Fitting a minibinder to a YfiR family protein

The surface covered by this 78-residue minibinder was largely helical, with a stretch of strand alongside. It belonged to a YfiR family protein from Cytophagales and mixed greasy side chains with polar and charged ones. Every structure and outcome here was computed, not measured.

Target sequence, possibly one domain of the protein: MKKLVYSLFFLFSVIHFSNAQTTNYQVYSVFVVSIAKYSSWPQSDAKEFKITVLGKSKVYDELLKTTANKDIQGRKFQVTQSEEIPKDEPQIIYVSDGRSSQLNEIVKAYAGRPVMIIAEREGLFKKGANFSFVVLDNNALRFDINRKELDNRQIRISQNLVSLANETI

Starting binder: DEFSIEDFIFILLMLIMASDDDEEREAIKRILRALFARFRSSEGSGGSSRERRAERRLYALLDEYLDLNDDEAEAEQQ

Structure prediction before any mutation:
């Protein structure tokens, strides 16, 4: 019942506020969770599914809401925000728009490691992020995929995610 | 147009993919069916071959994405 109320409230909010900046972050948080659920990481001893948001983004608060009371592969979500590139190995690093200049450093630091890099700023999938978000000309929110870099990180993704992408390389 | 039905459908499909709850997914599917029924009723007033093609694409999209649970096994094999 409570989850259904949250889902219906979220849908209502998207319908009525879809042009607001805050609405974009709500949608981005759903994209992150959906991507996570339709992806596979190599086996690990990690006790939680860790998402680290690098830098300030409203997506952090939205991810806390979207992951609340959800499981993934038998793990609870752990969502944290960091001002520094993490030293551990989270399942996902979310690169906020304001930290886009650090992408190359992150890609190098985690080269070949099973850490998915999702970038908020458009076009960063071409620079080594595994996913980056994009706003199309009709204001539609979509994502782009760097499948070559996912393969390098041994992260598999559902063909359904590929079908939903705006662009895949 | 400021509102895109395809964008709204995309978001609803992503919500289904993010959901842990069958009841939640079914509620979202009911919303999708209601929106699609409204889209089909507007066809009766417009009737062009272009509109019919867009409707068929929308049906195909809904059918494919409403069955996303059946396609989860494919991700593990790729």
């Amino acid at each position: 019942m409570k989850k259904l109320v949250y889902s219906l409230f979220f849908l209502f909010s998207v319908i009525h506020f879809s042009n607001a900046q805050t609405t974009n972050y709500q949608v981005y948080s759903v994209f992150v969770v959906s991507i996570a659920k339709y992806s596979s990481w190599p086996q690990s001893d990690a006790k939680e599914f860790k998402i680290t948001v690098l830098g300030k983004s409203k997506v952090y608060d939205e991810l806390l809401k979207t992951t609340a009371n959800k499981d993934i592969q038998g793990r609870k979500f752990q969502v944290t925000q960091s001002e520094e590139i993490p030293k551990d190995e989270p399942q996902i690093i979310y690169v906020s728009d304001g930290r886009s200049s650090q992408l190359n450093e992150i890609v190098k630091a985690y080269a070949g490691r099973p850490v998915m890099i999702i970038a908020e700023r458009e076009g960063l999938f071409k620079k080594g992020a595994n996913f980056s978000f994009v706003v199309l000309d009709n204001n539609a929110l979509r994502f782009d995929i760097n499948r070559k870099e996912l393969d390098n990180r041994q992260i598999r993704i559902s063909q359904n995610l590929v079908s939903l992408a705006n662009e895949t390389i | 147009d400021e509102f895109s039905i395809e964008d709204f459908i995309f978001i609803l499909l992503m919500l289904i993919m993010a959901s842990d709850d069958d009841e939640e997914r079914e509620a979202i599917k009911r919303i999708l069916r209601a929106l699609f029924a409204r889209f089909r009723s507007s066809e009766g007033s417009g009737g062009s071959s272009r509109e019919r093609r867009a409707e068929r694409r929308l049906y195909a999209l809904l059918d494919e994405y409403l069955d996303l649970n059946d396609d989860e096994a494919e991700a593990e094999q790729q």

A script chose the substitutions, applying each set to the incumbent, the best design so far.

Trial 1 changed M to H at position 14 and Y to L at 65. The binder's M14, in its first helix, lay against target F31 and F143 and hydrogen-bonded to S34; its Y65 had no steady contact. Against the target, the pair made for a worse predicted binder. No reliable binding mode emerged, leaving the cause unclear.

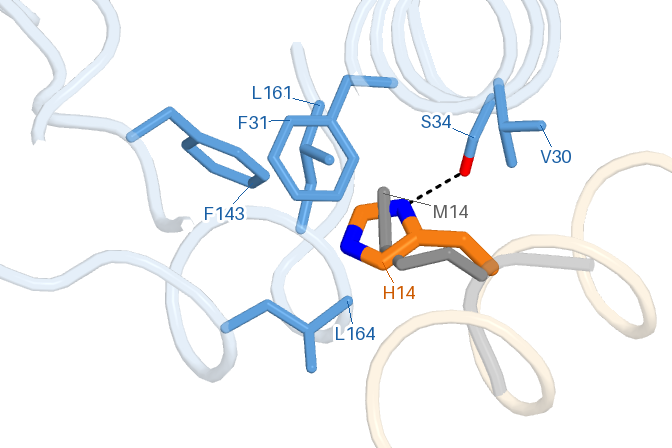
M to H at binder position 14 near target F31, S34 and F143, with the old side chain gray, the new one orange and target residues blue. Dashes in these pictures mark polar contacts in a single prediction; a bond that most other predictions lack is treated as absent in the text.

Trial 2 changed D to S at position 7, which touched target A140 and formed a salt bridge with R142, and N to W at 69, a loop residue without steady contact. In silico, this raised the expected affinity, and both were kept. Serine retained only the A140 contact and tryptophan found no partner, so the contacts did not explain the gain.

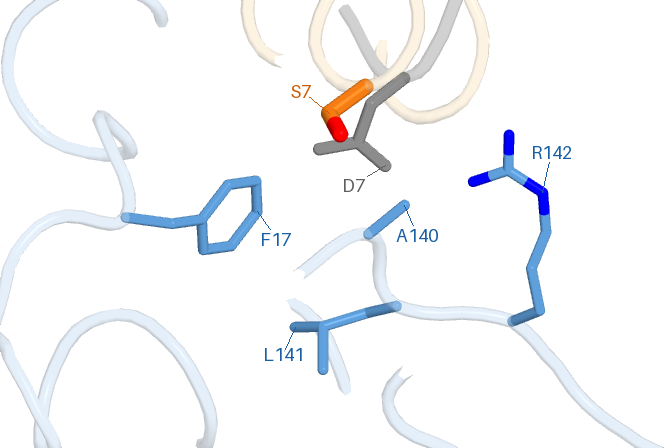
D to S at binder position 7, near target A140, L141 and R142.

Trial 3 changed S to Q at position 7, M to H at 14, A to I at 18 and Q to N at 78. Serine had touched target A140, methionine F31, S34 and F143, and alanine V33 and S34; position 78 was free. As far as predicted binding went, the set was beneficial, and it became the incumbent.

The binder's Q7 hydrogen-bonded to target R142 and the L141 backbone, H14 kept methionine's partners, and I18 additionally reached V30, K37 and K70. Binder F3 also settled onto target T23, V27 and L141. Longer side chains at 7 and 18 plausibly improved the fit, though no substitution could be credited alone. Histidine at 14 was evidently tolerable in this company.

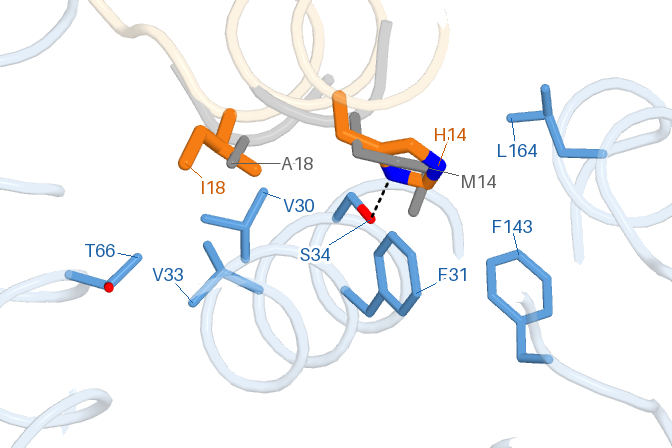
A to I at binder position 18 and M to H at 14, among target V30, F31, V33, S34 and F143.

Trial 4 changed L to V at position 61, in the third helix against target L164, and A to P at 75, in the free tail. The pair appeared to boost modelled binding and was carried forward. Valine touched both N160 and L164, and binder R57 came against target S163. The shorter side chain may have let this helix sit closer, though proline's share was unknown.

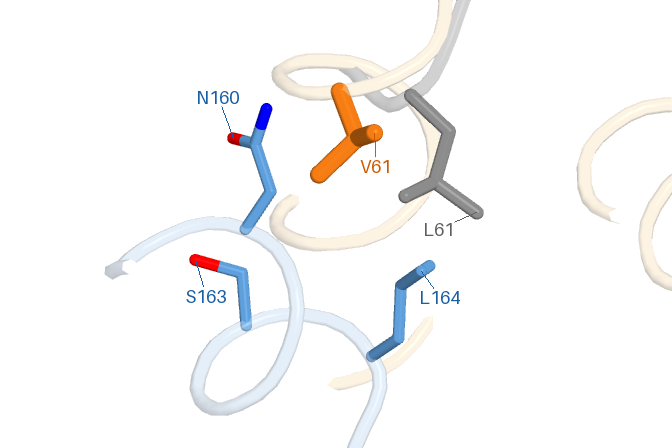
L to V at binder position 61, beside target N160, S163 and L164.

Trial 5 changed A to E at position 27, in the second helix against target L4, and D to N at 71, which had no steady partner. These hurt predicted binding. Glutamate still touched L4, but the binder shifted, losing its E6 salt bridge to target R142 and part of its F3 packing. A charge may have suited that leucine poorly.

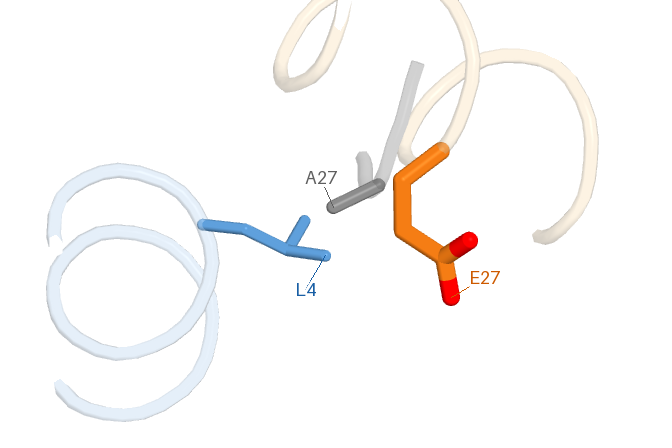
A to E at binder position 27, next to target L4.

Trial 6 changed L to Q at position 15, which rested on target V30, and A to L at 54, which lacked a steady contact. The result was a worse predicted binder. Leucine 54 reached target N166, but glutamine only grazed V30, probably a poor place for a polar amide.

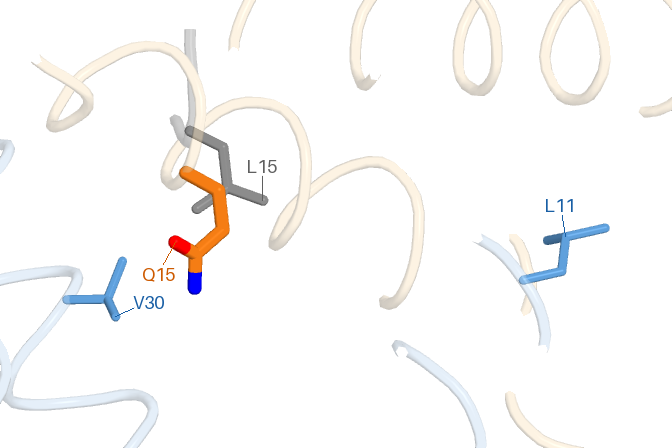
L to Q at binder position 15, near target L11 and V30.

Trial 7 changed L to M at position 13, against target L164, and Y to D at 65, which by now leaned on and hydrogen-bonded to target Y38. In silico, affinity fell. Methionine kept L164, but aspartate lost Y38 and binder R57 left target S163. Removing the aromatic ring may have loosened the third helix.

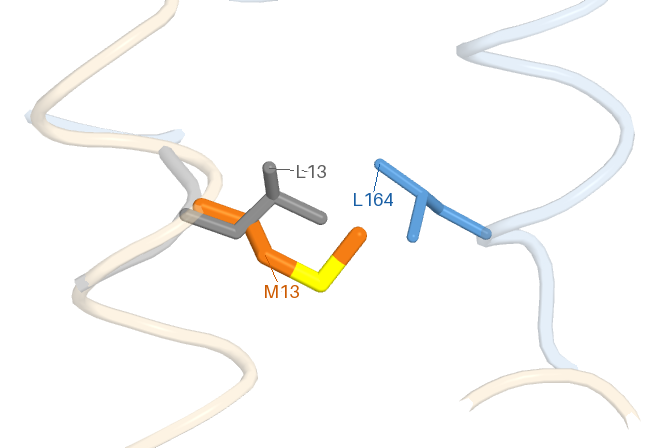
L to M at binder position 13, beside target L164.

Trial 8 changed I to A at position 18 and Y to L at 65. The isoleucine had contacted target V30, V33, S34, K37 and K70, and the tyrosine Y38. For predicted binding, this was severely detrimental. No dependable placement was found, perhaps because two separate supports were weakened together.

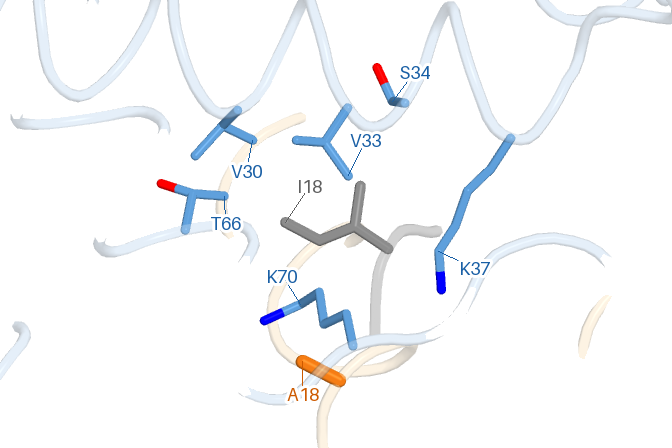
I to A at binder position 18 near target V30, V33, S34 and K70, with the variant laid onto the earlier design's pose.

Trial 9 changed F to A at position 10, which lay against target F31, R142 and L164, and L to I at 15, on V30. The pair appeared to compromise modelled binding badly. Again the binder had no reliable placement. Losing a large ring that spanned several target segments seemed the likelier cause, although isoleucine's branching could have contributed.

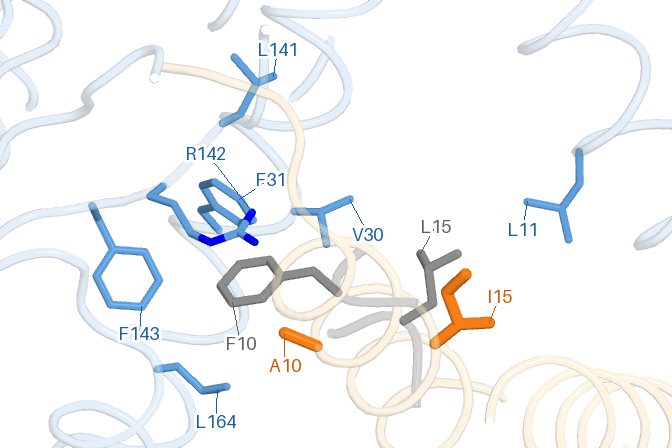
F to A at binder position 10 and L to I at 15 near target V30, F31, R142 and L164, with the variant laid onto the earlier design's pose.

Trial 10 changed F to M at position 3, which covered target T23, V27 and L141, and Q to R at 7, the hydrogen-bond partner of L141 and R142. These hurt predicted binding greatly. The binder shifted, methionine held nothing steadily and arginine merely brushed the strand. A positive charge near target R142 was probably unwelcome.

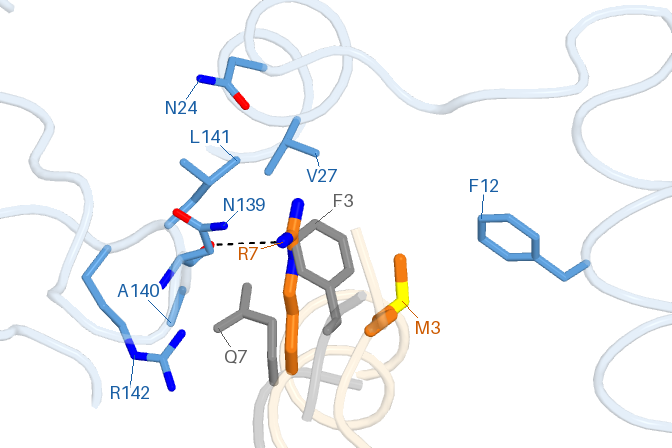
Q to R at binder position 7 and F to M at 3, near target V27, A140, L141 and R142.

Trial 11 changed Q to H at position 7 and Y to T at 65, residues hydrogen-bonded to the target's strand and Y38 respectively. They made for a far worse predicted binder. Histidine touched only A140, threonine skimmed N160, and binder F3 came away as the pose moved. The rigid ring apparently could not reproduce glutamine's bonds, nor threonine tyrosine's reach.

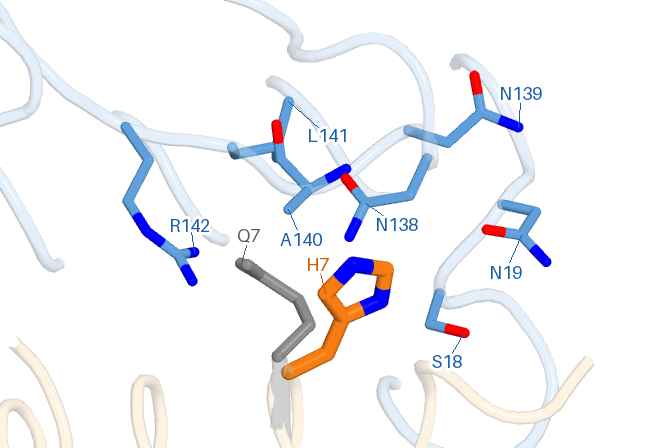
Q to H at binder position 7, near target A140, L141 and R142.

Trial 12 changed F to M at position 8, against target I15, and V to S at 61, against N160 and L164. Computed affinity dropped. Neither new residue held a steady contact, and binder R57 lost its backbone hydrogen bonds to the target. Both sites may have needed more nonpolar surface.

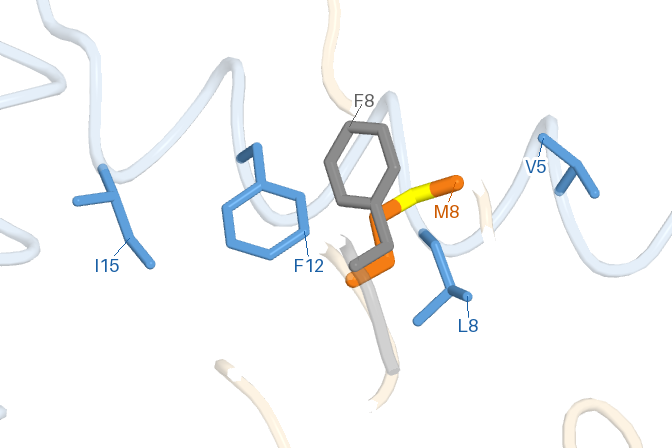
F to M at binder position 8, near target F12 and I15.

Trial 13 changed F to W at position 8, again against target I15, and I to W at 31, which scarcely reached target L8. For predicted binding, the pair was about neutral, and the incumbent stayed. Tryptophan 8 touched target I15 and H16, and tryptophan 31 met F9 and F12. There seemed to be room for bulk, but extra contact brought no clear reward.

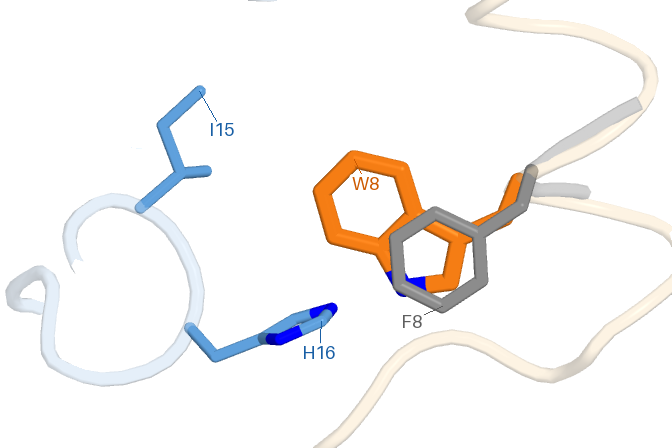
F to W at binder position 8, beside target I15 and H16.

Trial 14 changed R to F at position 57, which hydrogen-bonded to the backbone of target S163 and A165, and E to A at 64, bonded to N160. This appeared to compromise modelled binding sharply. Neither replacement kept a contact, the binder moved and its F3 lost hold. Nonpolar side chains could not supply those hydrogen bonds, which likely helped position the third helix.

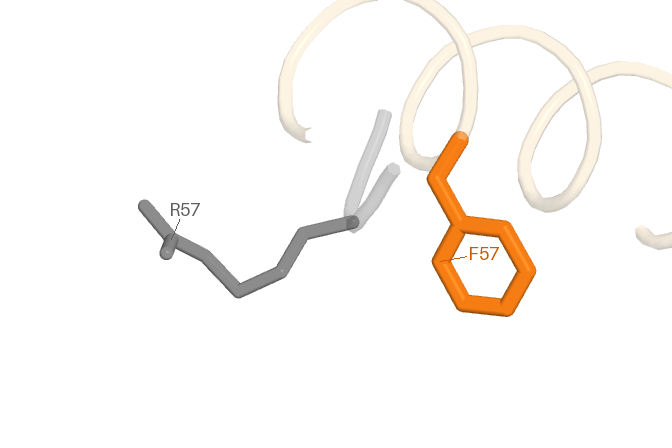
R to F at binder position 57, with the old binder laid onto the new pose and no target residue close enough to draw.

Trial 15 changed I to A at position 18, D to P at 22, E to A at 23 and S to G at 49. Only the isoleucine had steady contacts, spanning target V30 to K37 and K70. The set hurt predicted binding. The pose shifted, and although alanine 23 reached target M1, alanine 18 kept only V33 and S34. That again suggested a need for bulk at 18, without isolating it.

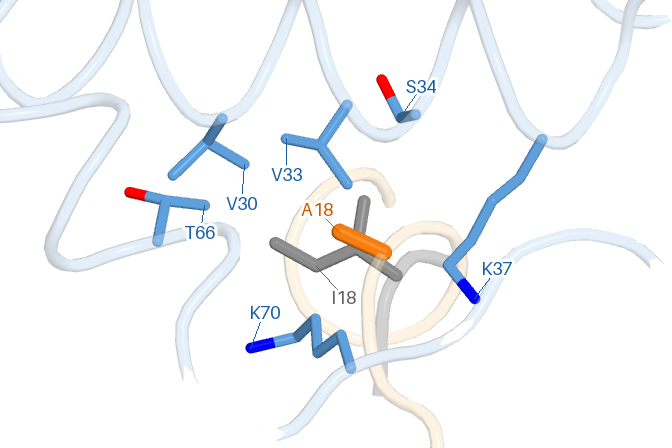
I to A at binder position 18, near target V30, V33, S34, K37 and K70.

The best design overall came from trial 4, with a confidently modelled interface and far better predicted binding than the start. It carried Q7, H14, I18, V61, W69, P75 and N78.

Final binder: DEFSIEQFIFILLHLIMISDDDEEREAIKRILRALFARFRSSEGSGGSSRERRAERRLYAVLDEYLDLWDDEAEPEQN

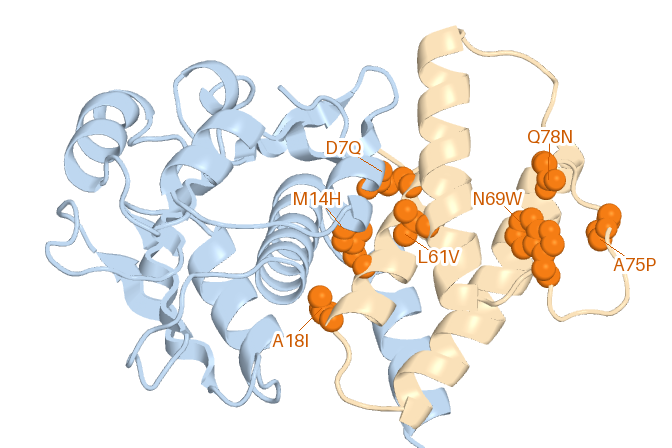
The final complex, with the target pale blue, the binder pale orange and side chains that differ from the start as orange spheres.

The predictions favored a greasy first helix with polar anchors around it, though substitutions were always tested in groups. On the binder, that meant aromatic rings at 3, 8 and 10, leucine at 15 and isoleucine at 18, covering target I15, V27, V30, F31 and V33. Glutamine at 7 suited the target's strand, H14 bonded to target S34, and D20 paired with target K37.

In the third helix, the predictions favored R57 and E64 for hydrogen bonds, a compact nonpolar residue at 61, and tyrosine at 65 against target Y38. They argued against shrinking 10 or 18, placing polar groups at 15, 27 or 61, putting arginine or histidine at 7, and stripping the third helix of its hydrogen-bonding side chains.